# Designing a minibinder for a Leucobacter DUF306 protein

The target was a DUF306 domain-containing protein from Leucobacter.

Target sequence: MNRSLRVLALSAALTGLLAFSACSSGDASVVGAWGAPDTRGEPSLVFEQDGSYSGNDGCNNVGGRWSEDGDSIDLGNMHSTLMYCEGVDTWLGLARSAELSGDTLTLLDEDGGEIGTLQRADG

Starting binder, 78 residues: EILFFKLKKDGVKVNIFVERIKIGDKTYNKATFKITYDGKPRKQFPAISPDDDDDDFLEFVEDVAEEEAEKLLEELLQ

A model of the two together, with the target as the first chain:
């Protein structure tokens, strides 16, 4: 019984399809989720194509509008709740800009100093 | 100026008071969230924004209210 060999001829056409499936791999765009959005106490950001972003610094909800400024991302003046969470490092709340490199988003304070990084979330 | 918002979701009520405040020469948007369940207070906290687009801050306030109401409901259903 060698009926499975005839199916292999159809799979040769799928080679180009596999290459096209990579458009969901998070290429070149800040749009999407970063950090650990489903993990309580961990920082995260979600960027939308409409120029908005939202997230959590590990304790407080954050949000605002983003734009591209040359090779960097301008976060503007971040809105934030002011809840109290003992023992949580809320460094993300200091961010004013970001730099994208592959699957790593580097957050910078108002002086351009690096304050932390977030990894692109699968999702 | 003071704006008042209410949100109700599955027994959770979020009352929100939004105002502009001035500290020195800078103006800020401030919201105060008061969350109740079954008529009892559960959580209260502020949010603040630098003087920026009012519509953007109001969208943020609404999103926070929905998220915090959902978090409370999940906590109560555990």
């Amino acid at each position: 019984m060698n009926r499975s060999l005839r199916v292999l001829a159809l799979s040769a056409a799928l080679t180009g399809l596999l290459a096209f499936s990579a458009c969901s791999s998070g290429d070149a765009s800040v749009v999407g989720a970063w950090g650990a959005p489903d993990t309580r106490g961990e920082p995260s950001l979600v960027f939308e194509q409409d120029g908005s972003y939202s997230g959590n610094d590990g304790c407080n909800n954050v949000g605002g509008r983003w734009s591209e400024d040359g090779d960097s991302i301008d976060l503007g003046n971040m809105h934030s709740t002011l809840m109290y969470c003992e023992g949580v490092d809320t460094w993300l709340g200091l961010a004013r800009s970001a730099e994208l490199s592959g699957d790593t988003l580097t957050l910078l304070d108002e002086d351009g100093g690096e304050i932390g990084t977030l990894q692109r979330a699968d999702g | 100026e003071i704006l008042f918002f209410k949100l109700k979701k599955d027994g959770v009520k979020v009352n929100i008071f939004v105002e502009r405040i001035k500290i020195g020469d800078k103006t800020y948007n401030k919201a105060t969230f008061k969350i109740t369940y079954d008529g009892k207070p559960r959580k209260q906290f502020p949010a603040i924004s630098p003087d920026d687009d009012d519509d953007d801050f109001l969208e943020f306030v609404e999103d926070v209210a929905e998220e915090e109401a959902e978090k409370l409901l999940e906590e109560l259903l555990q």

All structures and binding outcomes here were predicted by computer rather than measured.

## The binder's fourth strand and first helix

The alanine 47 to glycine variant was predicted to bind the target far less tightly than the starting design. Ala47, on the binder's fourth strand, had rested against the target's Thr81, whereas glycine only grazed Ser80, Thr81 and Leu82. The pose shifted: the binder's Pro50 reached target His79, but its Phe57 lost that histidine and its Phe60 lost target Gly63. Removing the methyl group probably cost both a close fit and some strand stiffness.

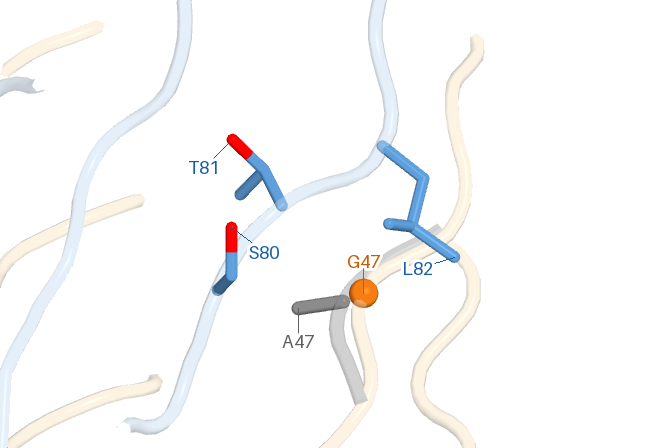
Alanine 47 to glycine near target Ser80, Thr81 and Leu82, with the old binder laid onto the new pose, the old side chain in gray, the new in orange and the target's residues in blue. Only one of the repeated predictions is pictured each time, with dashes for its possible hydrogen bonds; the text goes by what most predictions agree on, which may be fewer bonds.

Changing phenylalanine 60 to leucine was classed as strongly reducing predicted affinity. From the binder's first helix, Phe60 had covered the target's Asn61, Val62, Gly63, His79 and Ser80. With leucine, no reliable pose emerged. Glycine leaves the target's backbone exposed, and a broad, flat ring likely covers such a surface better than a branched side chain.

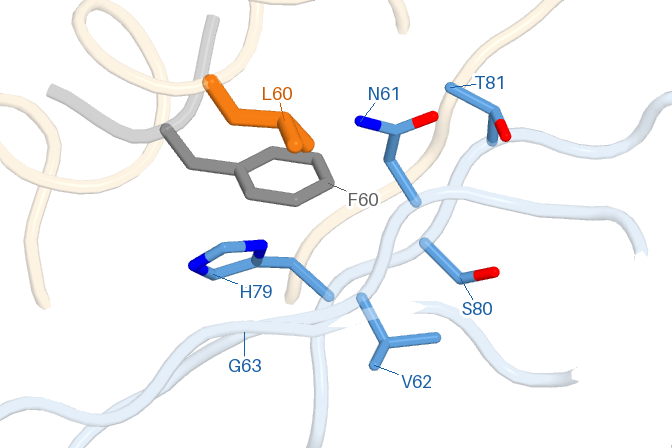
Phenylalanine 60 to leucine, with target Asn61, Val62, Gly63, His79, Ser80 and Thr81.

When the binder carried aspartate 56 to glutamine, its predicted affinity fell. Asp56, on the same helix, had lain against the target's Arg65 and hydrogen-bonded to His79. Glutamine kept the arginine contact but lost the hydrogen bond. A short, negative side chain seems better suited to this spot beside a positive arginine than a longer, neutral one.

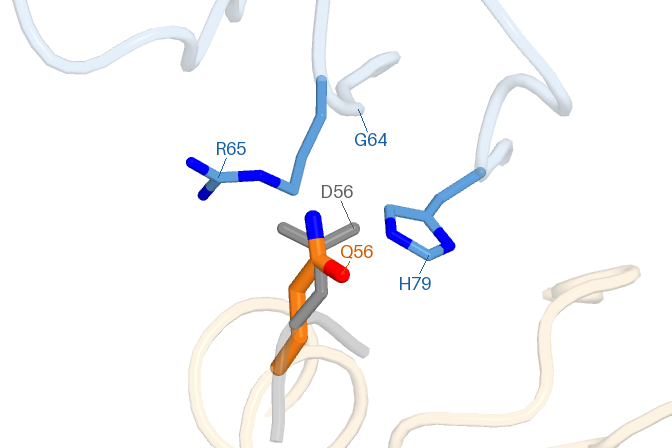
Aspartate 56 to glutamine, with target Gly64, Arg65 and His79.

## Along the target's Ser80, Thr81 and Leu82

The variant combining isoleucine 48 to glutamine with glutamate 68 to aspartate was expected to bind much less tightly than the best design so far, still the starting one. The binder's Ile48 had formed a backbone hydrogen bond with target Ser80 and leaned on Leu82, while Glu68, on the helix, had hydrogen-bonded to target Asn61. The variant could not be placed with confidence. A polar group beside the leucine, a shorter reach toward the asparagine, or both could have been responsible.

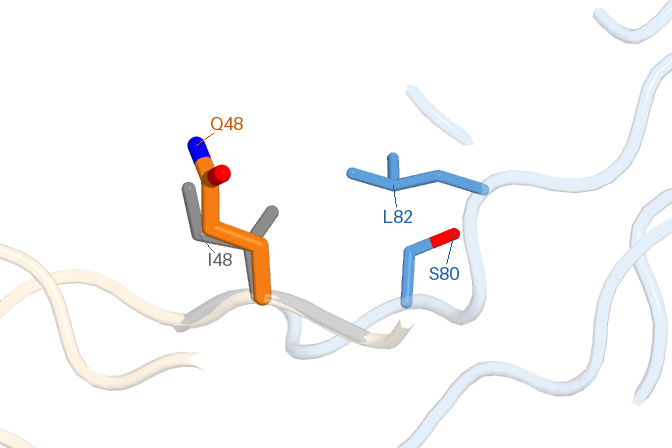
Isoleucine 48 to glutamine, with target Ser80 and Leu82.

Proline 46 to valine together with phenylalanine 60 to serine was rated as sharply lowering predicted affinity. The binder's Pro46 had touched target Leu82 and shared a backbone hydrogen bond with it. No dependable pose remained. Since even leucine had been a poor substitute for Phe60, the small, polar serine could have been enough to explain this, leaving valine's effect unknown.

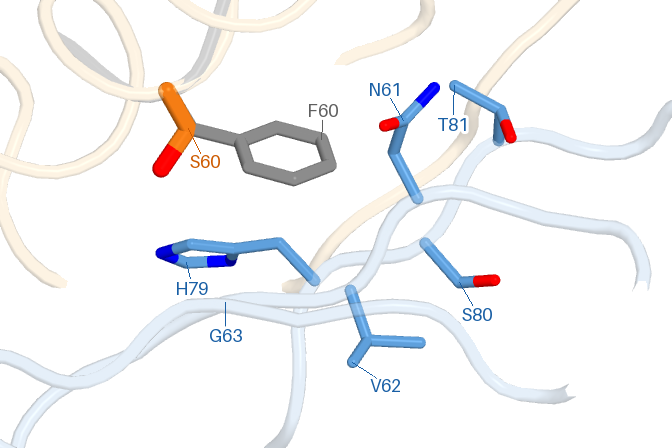
Phenylalanine 60 to serine, laid onto the earlier pose, with target Asn61, Val62, Gly63, His79, Ser80 and Thr81.

With alanine 47 to valine and glutamate 67 to glutamine, modelled affinity dropped steeply. Ala47 had sat against the target's Thr81, while Glu67, on the helix, had only brushed Asn61, and the variant's placement was uncertain. Crowding by the branched valine was a plausible cause, although this pair could not separate the two changes.

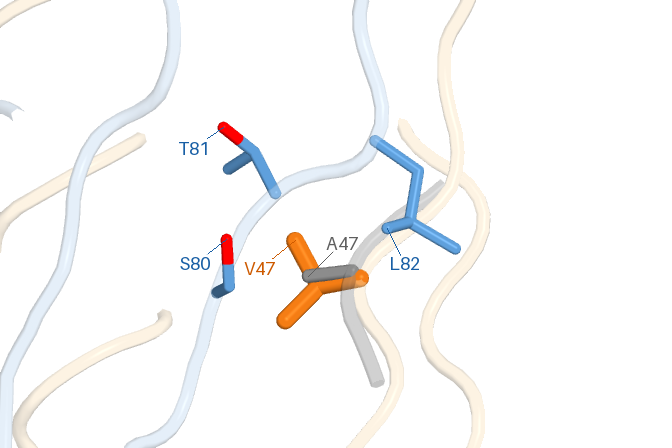
Alanine 47 to valine, laid onto the earlier pose, with target Ser80, Thr81 and Leu82.

## Around the target's His79 and Asn77

The variant with serine 49 to phenylalanine and phenylalanine 57 to leucine was predicted to bind about as well as the best design so far, and was not kept. On the strand, Phe49 still touched the target's His79 but lacked serine's hydrogen bond to it. On the helix, Leu57 gave up the old ring's contact with that histidine. Elsewhere, the binder's Pro50 reached His79, Glu68 reached Met83, and Phe60 gained Thr81 while losing Gly63. Gains and losses may have balanced, with one ring near His79 standing in for another.

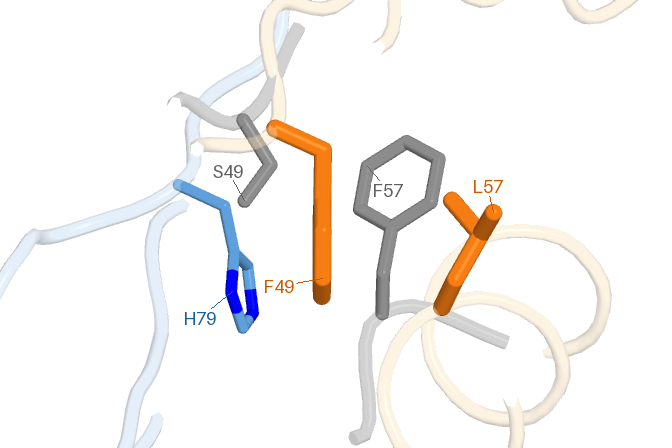
Serine 49 to phenylalanine and phenylalanine 57 to leucine, with target His79.

Pairing proline 46 to serine with aspartate 56 to alanine counted as a large loss of predicted affinity. The original residues had held the target's Leu82 and its Arg65 and His79, respectively, and without them there was no convincing pose. Alanine cannot make aspartate's hydrogen bond, and serine lacks proline's rigid, nonpolar ring, so either could have contributed.

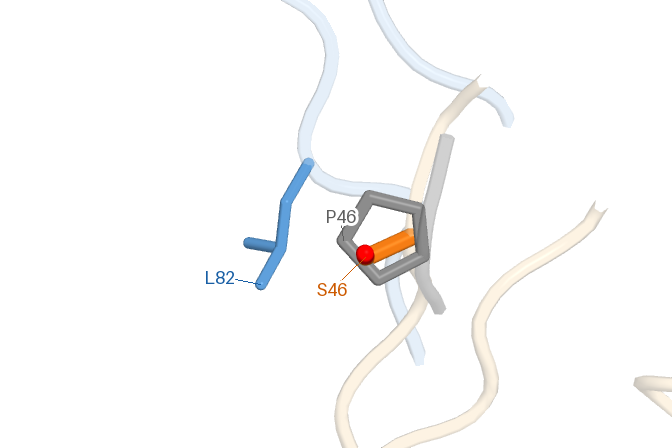
Proline 46 to serine, with target Leu82.

Once the binder carried proline 50 to arginine and alanine 69 to isoleucine, its predicted affinity rose, and this became the best design so far. Arg50, in the loop after the fourth strand, lay against the target's Asn77 as proline had. Position 69, on the helix, made no lasting target contact before or after. The binder's Phe60 did extend its coverage to target Thr81, perhaps reflecting slightly different seating, but neither change could be credited alone. Both were carried forward.

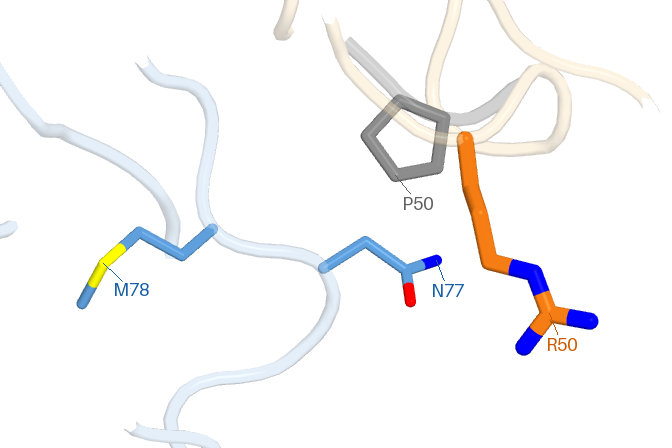
Proline 50 to arginine, with target Asn77 and Met78.

## The target strands bearing Gly63 and Ser80

The phenylalanine 60 to arginine variant was expected to bind far more weakly than the best design so far. The binder's ring had spanned target Asn61 to Gly63 and His79 to Thr81, and arginine yielded no trustworthy pose. Arginine has a flat tip, but it is flexible and charged, and presumably costly to bury here. As with leucine and serine, the missing aromatic ring was the likely problem.

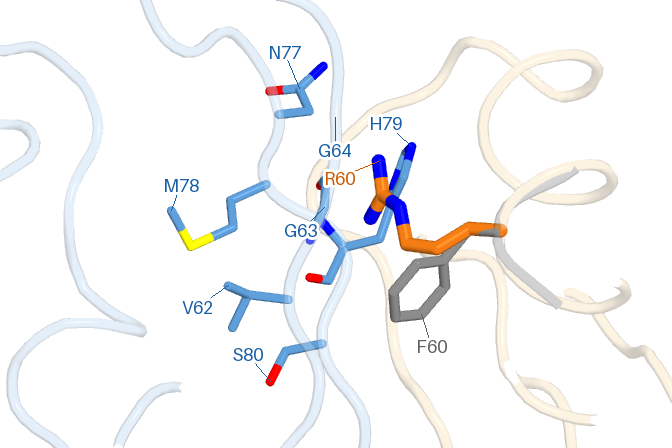
Phenylalanine 60 to arginine, laid onto the earlier pose, with target Val62 to Gly64 and Asn77 to Ser80.

Isoleucine 48 to valine plus phenylalanine 57 to proline fell among the changes that greatly reduced predicted affinity. Ile48 had contacted the target's Ser80 and Leu82, and Phe57 its His79, but the variant had no clear binding position. Valine offers less surface to the leucine, while proline may have distorted the helix carrying the binder's Asp56 and Phe60. Their shares of the loss could not be separated.

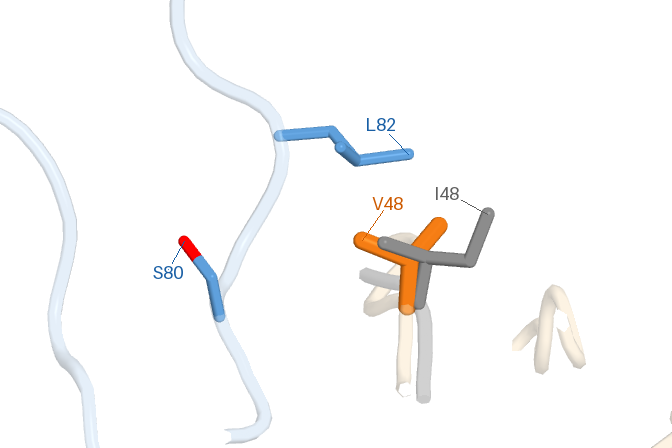
Isoleucine 48 to valine, with target Ser80 and Leu82.

With isoleucine 48 to proline alone, computed affinity fell a long way. The backbone hydrogen bond to target Ser80 and the contact with Leu82 gave way to an unreliable pose. Proline has no backbone NH to donate and fits poorly into a regular strand, so it probably disrupted the pairing between the two proteins, besides removing isoleucine's nonpolar reach.

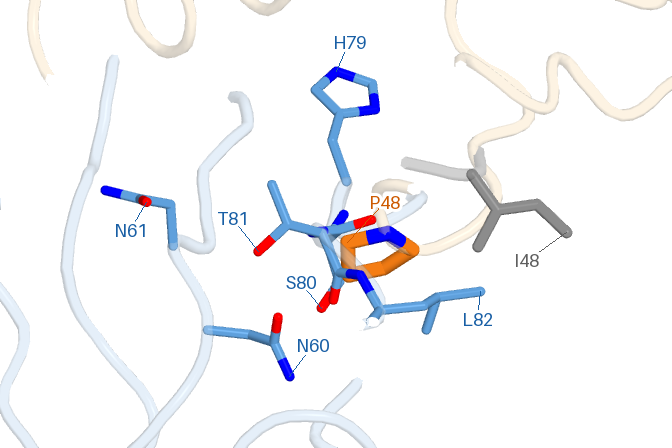
Isoleucine 48 to proline, laid onto the earlier pose, with target Asn60, Asn61 and His79 to Leu82.

The variant joining phenylalanine 60 to arginine with glutamate 68 to leucine was predicted to bind much less tightly than the best design so far. By then the binder's Glu68 only skimmed target Asn61, while Phe60 still had its broad footprint. The pose was again uncertain. Arginine alone had done the same, so all this showed about leucine was that it did not compensate.

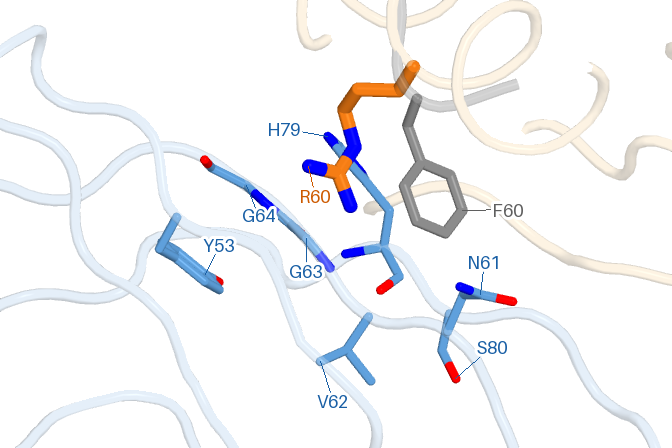
Phenylalanine 60 to arginine, laid onto the earlier pose, with target Tyr53, Asn61 to Gly64, His79 and Ser80.

## The binder's third and fourth strands and the following loop

Lysine 26 to methionine was classed as roughly neutral for predicted affinity, and was not kept. Neither residue, on the binder's third strand, made steady contact with the target, which probably explains why removing the charge mattered little. The binder's Phe60 lost its contact with target Thr81 at no clear cost, suggesting that this contact was not decisive.

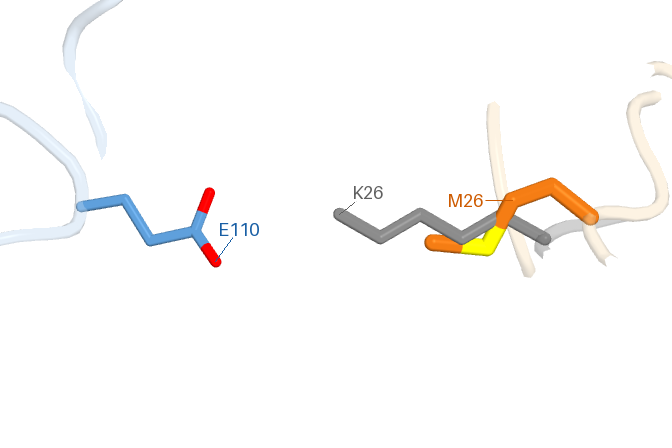
Lysine 26 to methionine, with target Glu110.

When the binder carried only alanine 47 to valine, its predicted affinity dropped sharply. Alanine had fitted against target Thr81, whereas valine left no credible pose. This showed that valine was sufficient for a large loss without the earlier change at position 67. Valine normally suits strands, so lack of room is the likelier explanation.

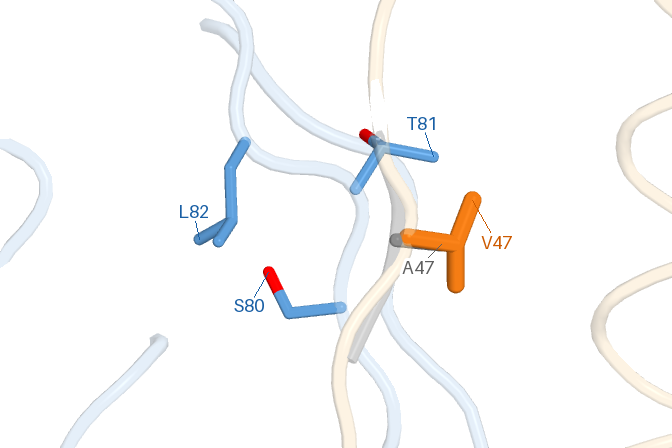
Alanine 47 to valine, laid onto the earlier pose, with target Ser80, Thr81 and Leu82.

The aspartate 51 to serine variant was predicted to bind more tightly than the best design so far, and took its place. Asp51, in the binder's loop, had made no steady target contact, and serine only lightly touched the target's Asn77 and His79. Such faint contacts do not explain the gain well. Removing a negative charge from an acidic loop facing an acidic target may have helped.

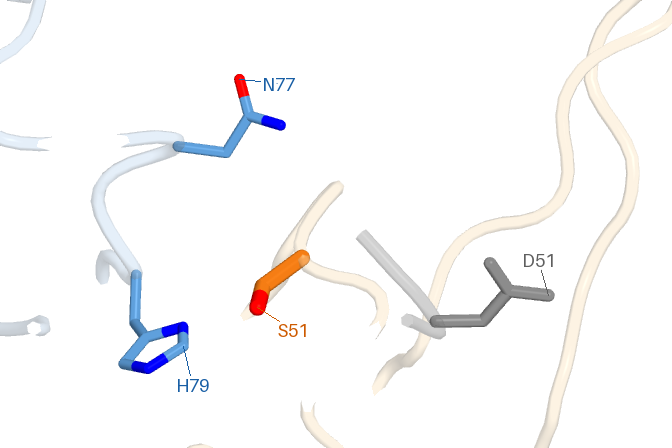
Aspartate 51 to serine, with the old binder laid onto the new pose, near target Asn77 and His79.

Proline 46 to alanine combined with alanine 47 to valine was rated as heavily reducing predicted affinity. These neighbors had met the target's Leu82 and Thr81, respectively, and the variant could not be positioned reliably. Valine had already caused a large loss by itself, so the result said little about proline's importance.

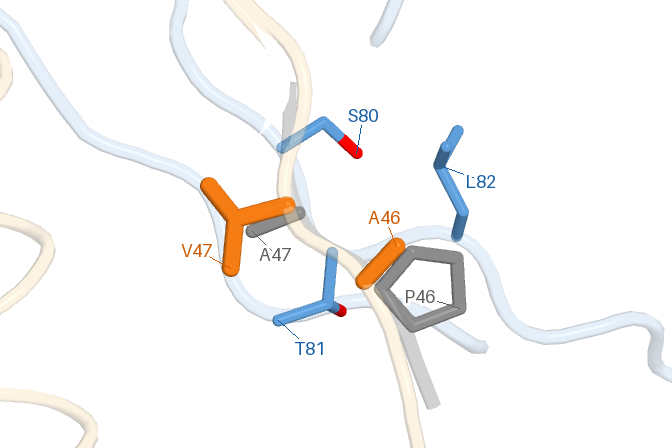
Proline 46 to alanine and alanine 47 to valine, with target Ser80, Thr81 and Leu82.

With alanine 47 to glycine, now made in the binder containing Arg50, Ser51 and Ile69, predicted affinity fell. Glycine again traded a firm contact with target Thr81 for glancing ones with Ser80, Thr81 and Leu82. The loss was smaller than in the starting design but still plain. Taken with valine, this suggested a space that fits about one methyl group.

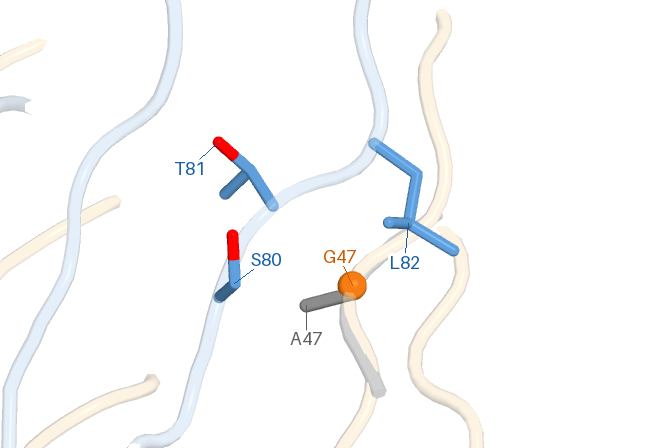
Alanine 47 to glycine, with target Ser80, Thr81 and Leu82.

## The complex as a whole

The best design overall carried proline 50 to arginine, aspartate 51 to serine and alanine 69 to isoleucine. It had a confidently modelled interface and was predicted to bind far better than the starting design.

Final binder: EILFFKLKKDGVKVNIFVERIKIGDKTYNKATFKITYDGKPRKQFPAISRSDDDDDFLEFVEDVAEEEIEKLLEELLQ

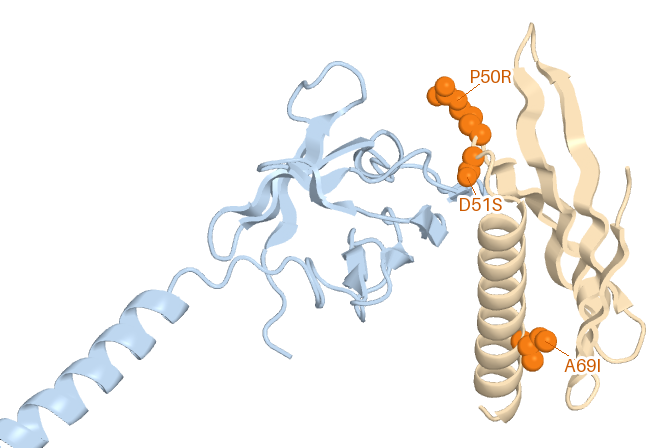
The final complex, with the target in pale blue, the binder in pale orange and the side chains that differ from the start as orange spheres.

## What this target wants from a binder

The predictions favor a binder strand that pairs with the target's backbone at Ser80 and Leu82, through binder positions 48 and 46. Ala47 supplies a small side chain against target Thr81, Ile48 a nonpolar one against Leu82, and Phe45, which was never varied, covers Thr81 and Met83. Pro46 is reasonable to keep, although it was never changed alone.

On the helix, they favor the aromatic Phe60 lying across the target's Asn61 to Gly63 and His79 to Thr81, and the short, acidic Asp56 beside Arg65 and hydrogen-bonded to His79. The binder's Val64, also never varied, rests on target Asn61 and Thr81. The hydrogen bond to Asn61 came from binder Glu68 at the start and Glu67 at the end, so its source seems flexible.

The gains came outside this core, from serine at binder position 51 and from Arg50 and Ile69 as a pair. Position 26 tolerated methionine, and positions 49 and 57 tolerated a joint change. The predictions argue against glycine or valine at 47, proline at 48, glutamine at 56, and nonaromatic replacements such as leucine or arginine at 60.